# Side-chain recognition between a minibinder and a MarR family regulator

The target is a MarR family transcriptional regulator from Bacillales.

Target sequence: MKDHYINHINVLHNEINIQIAKKYEGKLDNELTTKQVLLLELIKAGVTSTKDLADKLNVSTSAVSQLLNKLEDKGYVERFINPKNRREIILNLADKANQYFKDLAFLKDEINREVYGRLSLEELKQLTKILEKLQVIAKGNC

Starting binder sequence: SEERQRLYERDKRMVALATAFTVAGMEGLSGSDKIDGLAALAKKANRALDRIVAAYGMPDDET

Computed backbone of the complex, before any changes:
């Protein structure tokens, strides 16, 4: 009977994510493609070389250059030649990216309130304990 | 058809939104753990997008 619960947990996880996406679809007016979103998140996380971005996205460096061109055209990214090393391009997030991340943070806070916030404190404690156990298992056999 | 194109674009937008929400849930992760999570998410998202492209027979325009 363990397999039944395991399969059902996986189904429920997918179903919950789909329902959240459907409910909040109109709340984030996102002109960004999936790869553009991930590229911005990698830049925000500190990955700024074209080679490293391509590696993490599992795409070519040419594809990263095309993504960066589009994001720069849209006002999400800025590129400068490093005045100390003219072969290096400095890559910064621009105003539209900063606004996108603010909008996403507000939406995340709403979803947290409307979904997790409807659980009791005891339910949240139990869920956290289970997830901490799974996180230890996933990190490996220590 | 125009209906097929609209459904294709909506399915792609749903992947982008689901990706953005998943990344928002990574806010507590630091440094390399977040970068590794983003890389893993990129692989998952690429597979989902490949399925959508195949199902609709449309060109991939994720650039």
């Amino acid at each position: 009977m363990k397999d039944h619960y395991i399969n059902h947990i996986n189904v429920l996880h997918n179903e919950i994510n789909i329902q959240i996406a459907k409910k909040y679809e109109g709340k984030l007016d996102n002109e960004l493609t999936t790869k553009q979103v991930l590229l911005l998140e990698l830049i925000k996380a500190g990955v700024t070389s074209t080679k490293d971005l391509a590696d993490k996205l599992n795409v070519s460096t040419s594809a990263v250059s095309q993504l960066l061109n589009k994001l720069e055209d849209k006002g999400y990214v800025e590129r400068f030649i490093n005045p100390k090393n003219r072969r290096e391009i400095i890559l910064n997030l621009a105003d539209k990216a900063n606004q996108y991340f603010k909008d996403l943070a507000f939406l995340k806070d709403e979803i947290n309130r409307e979904v997790y916030g409807r659980l009791s404190l005891e339910e949240l404690k139990q869920l956290t304990k289970i997830l901490e156990k799974l996180q230890v298992i996933a990190k490996g056999n220590c | 058809s125009e209906e097929r194109q609209r459904l294709y674009e909506r399915d792609k937008r749903m992947v982008a939104l689901a990706t953005a929400f998943t990344v928002a849930g990574m806010e507590g992760l630091s440094g390399s753990d977040k970068i590794d999570g983003l890389a893993a998410l990129a692989k998952k998202a690429n597979r989902a997008l490949d399925r959508i492209v195949a199902a609709y027979g449309m060109p991939d325009d994720e650039t």

All structures and effects on binding described here are computed predictions, and none has been measured.

## The C-terminal tail and the two helices

The first mutant, E62->N, leaves predicted affinity about the same. In the binder's tail, E62 lies against target T33 and K35 and makes backbone-mediated hydrogen bonds with target T33, T34 and K35. The shorter asparagine only grazes K35. Binder T63 leaves target Q66 but gains a backbone hydrogen bond to T33, which may compensate. The starting design remains the incumbent, the best so far and the basis for the next mutant.

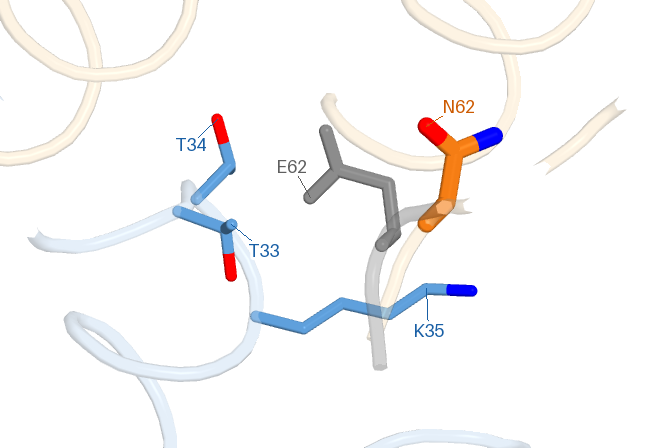
The E62->N swap beside target T33, T34 and K35, with the old side chain in gray, the new one in orange and target residues in blue. Only one of the repeated predictions is pictured each time, with dashes for its possible hydrogen bonds; a bond that most other predictions lack is treated as absent in the text.

With A42->E/L49->V, predicted affinity falls sharply. On helix 2 of the incumbent, A42 rests against target L57, and L49 against target T34. The mutant cannot be placed reliably on the target, so its contacts are unknown. A carboxylate beside a leucine is a plausible liability, but the shortening at position 49 could also contribute.

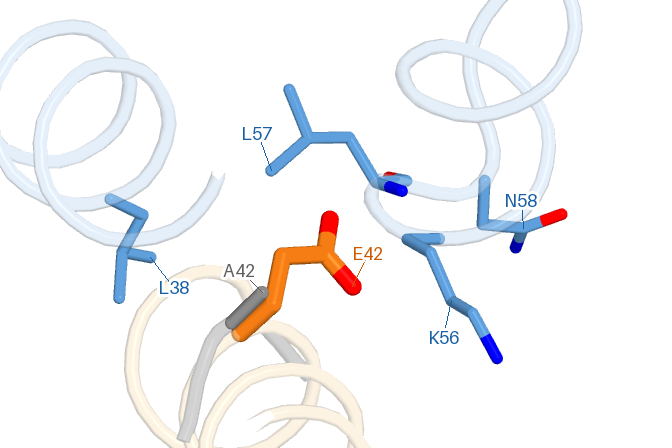
The A42->E swap with target L38, K56, L57 and N58.

M14->I makes little difference to predicted affinity. The methionine, on helix 1, only brushes target A21, whereas isoleucine meets target A21, K22 and E25. Binder T63 also picks up contacts with target T33 and L67. The added contacts bring no evident benefit, and methionine stays.

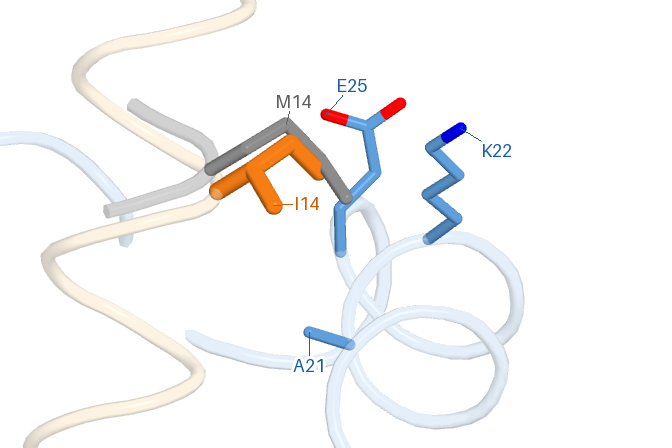
The M14->I swap facing target A21, K22 and E25.

Predicted affinity rises with G25->N, and this mutant becomes the incumbent. The glycine in helix 1 has no lasting contact with the target, and asparagine only skims target K108 and N112, while binder E62 loses its packing against target T33. These contacts do not explain the gain. Replacing a flexible glycine may steady the helix.

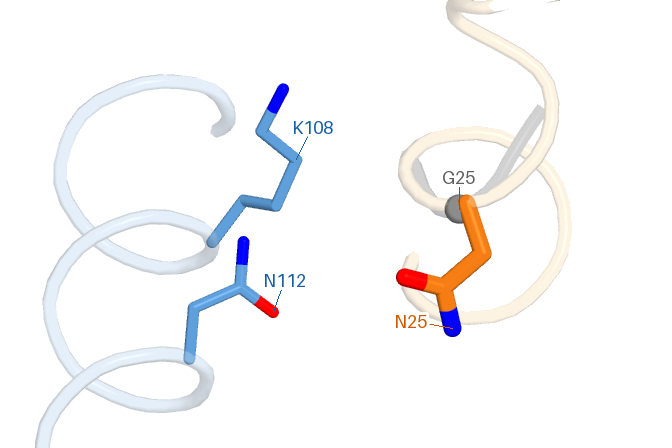
The G25->N swap near target K108 and N112.

When M14->I is made in the new incumbent, predicted affinity again holds level. In this model the methionine already lies against target A21, K22 and E25, and isoleucine keeps the same partners. Gains elsewhere, including a salt bridge from binder R10 to target E25, yield no clear advantage, and the swap is not kept.

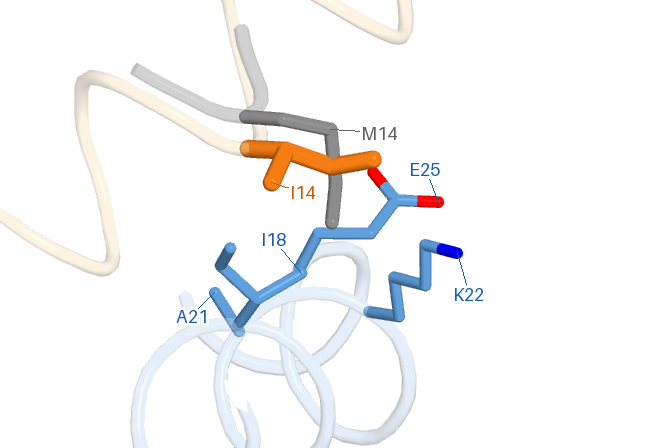
The M14->I swap with target I18, A21, K22 and E25.

L38->R/D60->T makes predicted affinity fall steeply. Binder L38, on helix 2, sits against target E41 and L42, while D60 in the tail has only a glancing contact with target K35. The mutant has no dependable bound structure. Trading a nonpolar contact for a long, charged side chain seems the likelier cause, even with E41 nearby, but neither swap is tested alone.

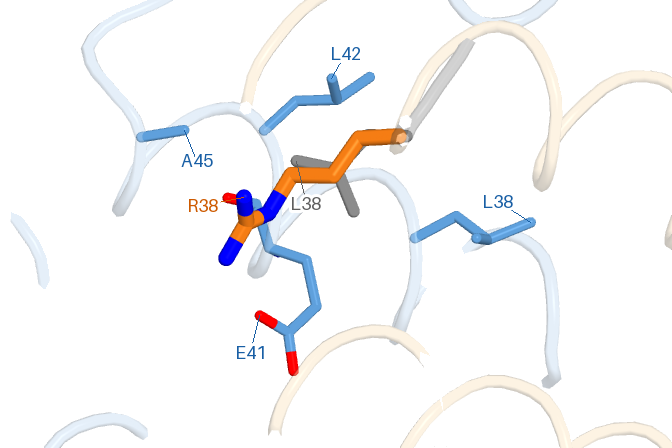
The binder's L38->R swap among target L38, E41, L42 and A45.

For M14->W/E62->Q, predicted affinity falls. Tryptophan keeps the methionine's contacts with target A21 and K22 but loses target E25. Glutamine gives up the tail's hydrogen bonds to target T33, T34 and K35, lying loosely near target K35 and L67, although binder T63 gains a bond to T33. Asparagine at position 62 loses the same bonds without penalty, which casts some suspicion on the bulky tryptophan.

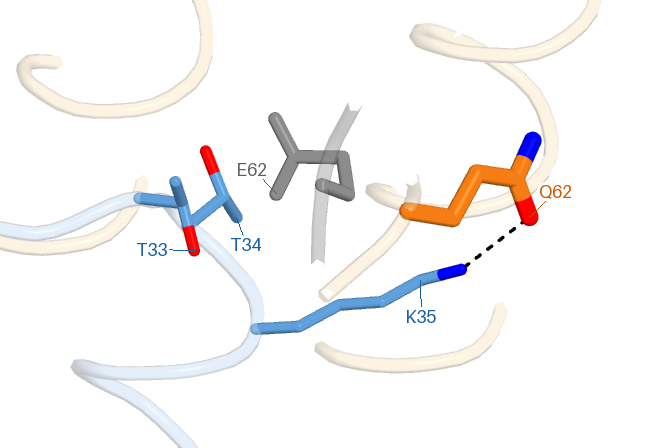
The E62->Q swap beside target T33, T34 and K35.

## Helix 2 beside target L57

A42->Q brings a large fall in predicted affinity. Glutamine retains the contact with target L57, bonds to its backbone and reaches target L38, and binder K34 gains a salt bridge to target E41. However, binder N46 loses its own bond to the L57 backbone, binder A39 leaves target K56, and binder E62 loses a bond to target T33. The likely reading, consistent with the earlier glutamate, is that a long side chain here disturbs the seating of helix 2.

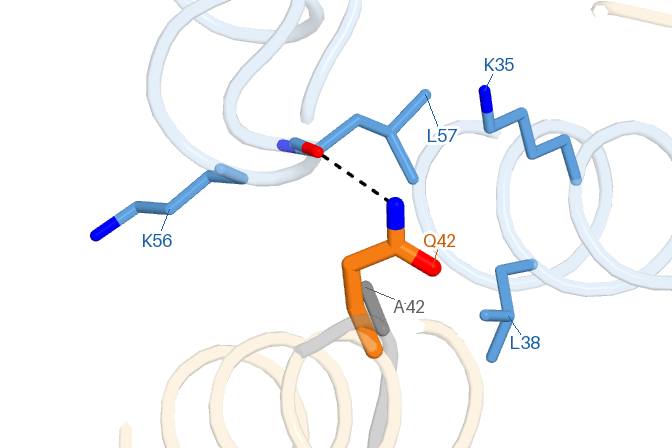
The A42->Q swap with target K35, L38, K56 and L57.

One residue along, K43->R leaves predicted affinity essentially unchanged. Neither lysine nor arginine makes a lasting contact with the target, and the positive charge is conserved, so the interface has little to respond to. The incumbent stands.

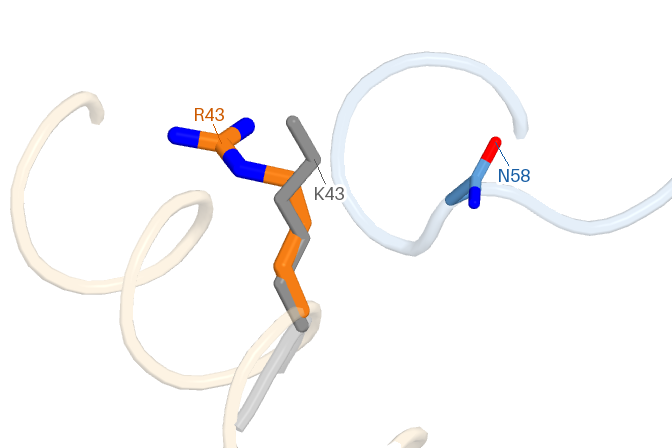
The K43->R swap and target N58.

## Around target T34 and E41

With A16->T/K34->R, predicted affinity rises. On helix 1, threonine keeps the alanine's packing and backbone hydrogen bond to target T34, and its hydroxyl adds bonds to that residue's side chain and backbone. On helix 2, arginine turns the lysine's faint contact with target E41 into a salt bridge. The tail also rearranges, with E62 losing hydrogen bonds as T63 gains them to target T33 and K70. Either swap could account for the rise, and both are carried forward.

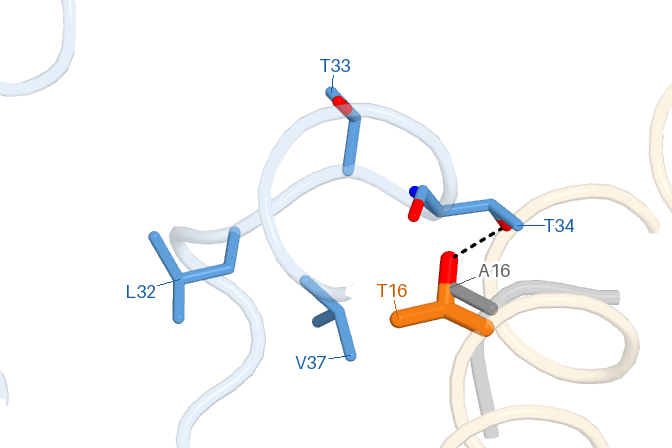
The A16->T swap with target L32, T33, T34 and V37.

V23->A raises predicted affinity and joins the incumbent. Both side chains reach from helix 1 to target E41, so the partner is unchanged. Elsewhere, binder R13 settles against target E25 and binder F21 against target K108, while binder T16 and L17 lose some contacts and binder R34 nears the like charge of target K44. The smaller residue may let the helix sit more comfortably, though these mixed changes give no clear explanation.

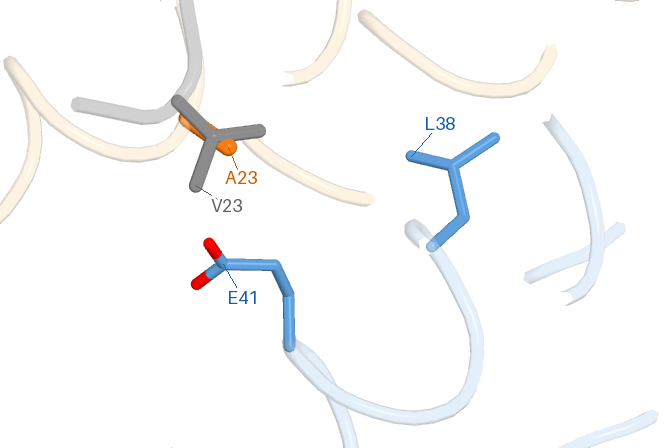
The V23->A swap opposite target L38 and E41.

## The helical faces toward target K56 and K108

Predicted affinity hardly moves with I35->T. The isoleucine on helix 2 touches target V47 and K56, and the smaller, more polar threonine retains only V47. A new salt bridge from binder D36 to target K56 may offset the loss. Isoleucine stays in the incumbent.

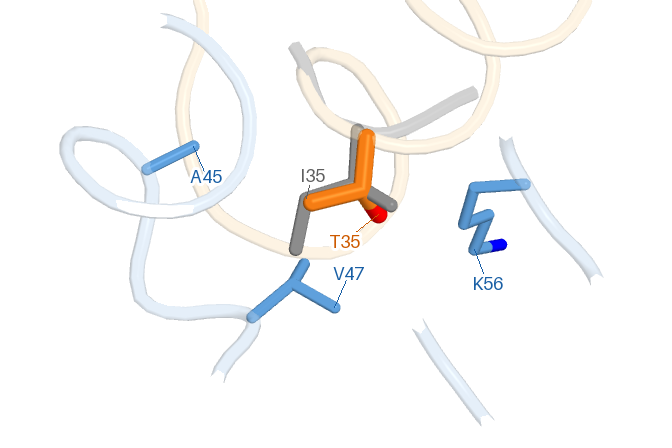
The I35->T swap near target A45, V47 and K56.

The helix 2 mutant L38->A/N46->H shows a fall in predicted affinity. Alanine still reaches target L42 but no longer target E41, and binder R34 loses its salt bridge to E41. Histidine preserves the asparagine's bond to the backbone of target L57 and adds contact with target K35. Binder E62 loses bonds to target T33 and K35 that have re-formed in the incumbent. Lost leucine packing is a reasonable explanation, but histidine may also disturb the tail.

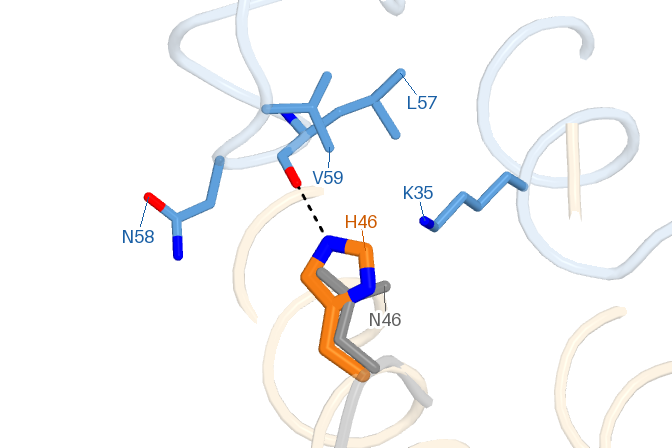
The N46->H swap with target K35, L57, N58 and V59.

F21->Y/T63->V has about the same predicted affinity as the incumbent. On helix 1, tyrosine keeps the phenylalanine's contacts with target K108 and I111, extends to target I20 and hydrogen-bonds to target N112. In the tail, valine keeps the backbone bond to target Q36 and the contact with target Q66, but loses target K70. The swaps may cancel or may each matter little, and neither is retained.

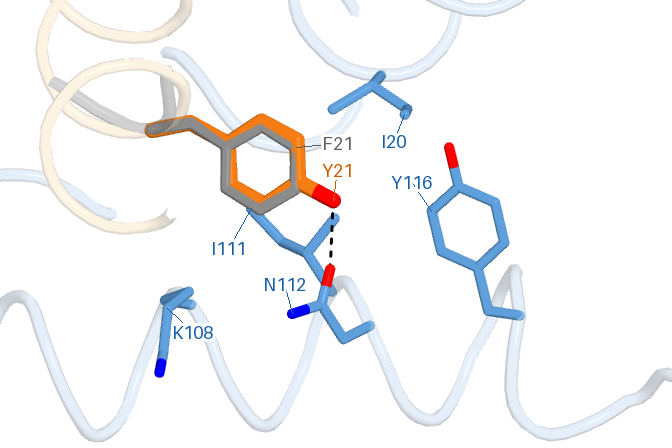
The F21->Y swap among target I20, K108, I111, N112 and Y116.

After A39->Q, predicted affinity is much as before. Glutamine lies against target K56 just as alanine does, and binder T16 regains packing against target T34. This site on helix 2 appears to have room for a longer side chain, unlike position 42, but offers no reward for it.

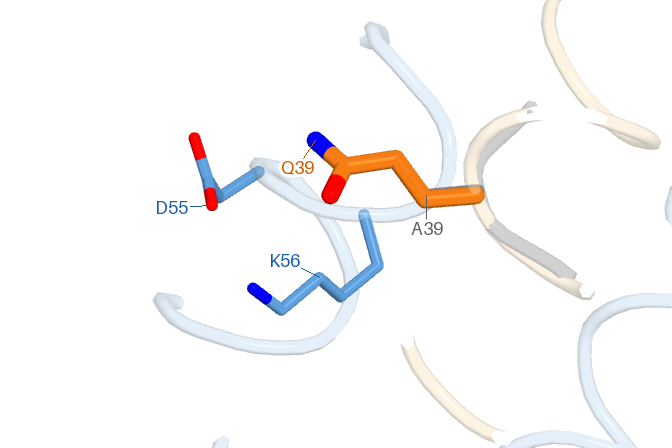
The A39->Q swap beside target D55 and K56.

A39->G also leaves predicted affinity steady. Without the methyl group, contact with target K56 nearly vanishes, while binder D36 forms a salt bridge to that lysine. Since both a larger and a smaller residue are tolerated, the alanine's contact probably contributes little. The incumbent keeps A39.

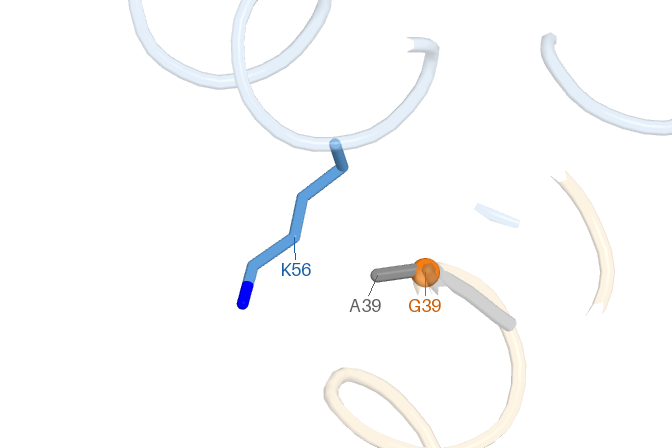
The A39->G swap and target K56.

## The surfaces around target V37, L38 and Y24

A20->F causes predicted affinity to fall a long way. The alanine on helix 1 rests against target L104, whereas the phenyl ring meets target L28 and V37 instead. Binder R10 and M14 lose their packing against target E25, and binder T16 loses its backbone bond to target T34. Although the ring finds nonpolar partners, it seems too large to fit without displacing the helix.

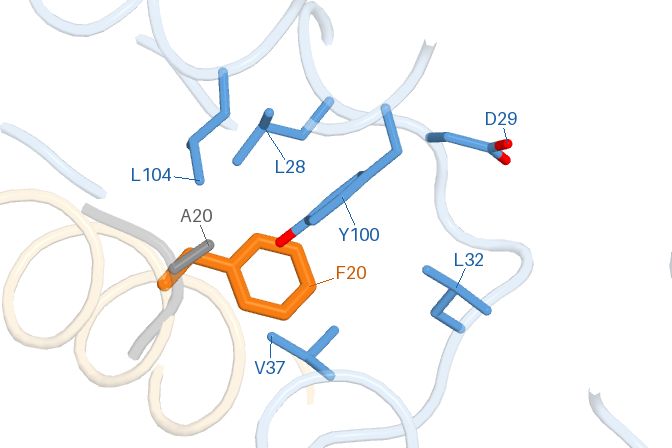
The A20->F swap among target L28, L32, V37, Y100 and L104.

Predicted affinity falls with A45->L. The alanine on helix 2 is only just within reach of target T34 and L38, and leucine makes fuller contact with both. Yet binder A42 parts from target L38, binder T16 loses its backbone bond to target T34, and binder R10 leaves target E25. The extra bulk apparently costs more at other positions than it gains locally.

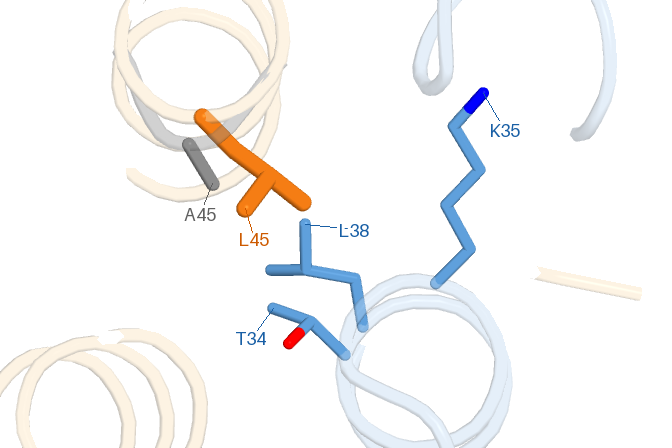
The A45->L swap facing target T34, K35 and L38.

With F21->D, predicted affinity stays roughly level. Aspartate gives up the ring's contact with target I111, but meets and hydrogen-bonds to target Y24 and forms a salt bridge with target K108. Binder N25 also bonds to K108 and binder T16 gains contacts with target T34, while binder R10, R13 and A20 lose some packing. Polar interactions seem to substitute for nonpolar ones here, and the incumbent is unchanged.

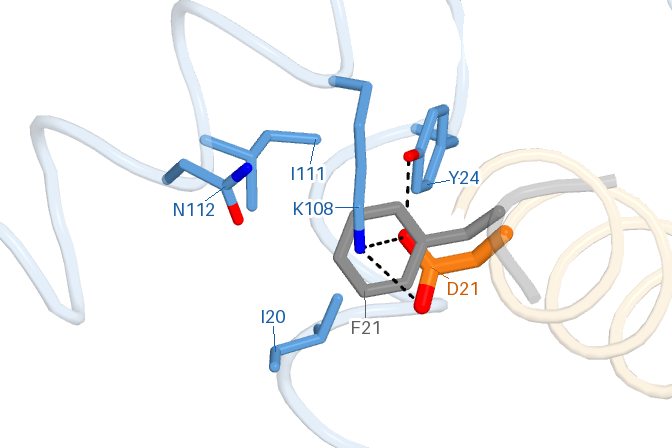
The F21->D swap with target I20, Y24, K108, I111 and N112.

## The interface as a whole

The best design overall carries A16->T/V23->A/G25->N/K34->R. Its predicted affinity is far above that of the starting design, and its interface is modelled with confidence.

Final binder sequence: SEERQRLYERDKRMVTLATAFTAANMEGLSGSDRIDGLAALAKKANRALDRIVAAYGMPDDET

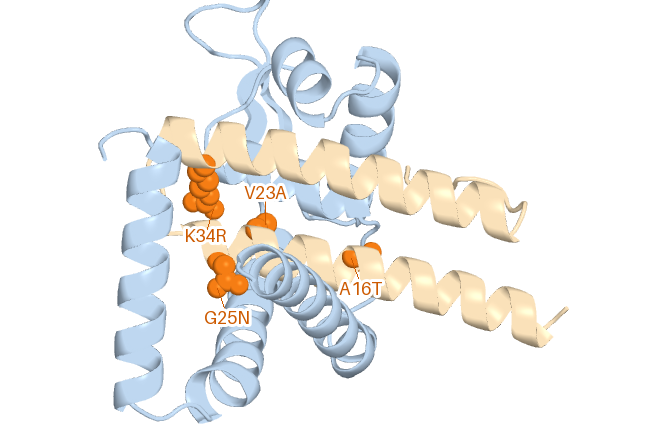
The final complex, with the target in pale blue, the binder in pale orange and the side chains that differ from the start as orange spheres.

The predictions favor two closely seated helices with well-placed polar partners. Binder T16 offers a hydroxyl to target T34, and binder R34 a positive charge to target E41, although their benefit is seen only jointly. Alanine is preferred to valine at binder position 23, and asparagine to glycine at 25. Leucine appears to suit binder position 38, against target E41 and L42, on the evidence of paired swaps. Binder R13 against target E25, L17 against target Y24 and L28, and T19 and L41 against target L38 also support the modelled interface, but are never varied.

Binder positions 21, 35, 39 and 43 accept the alternatives tried with little predicted effect, as do 14 with isoleucine and 62 with asparagine. What the predictions chiefly disfavor is bulk at binder positions 20, 42 and 45, where larger side chains win contacts of their own while others are lost. At those sites they favor keeping alanine.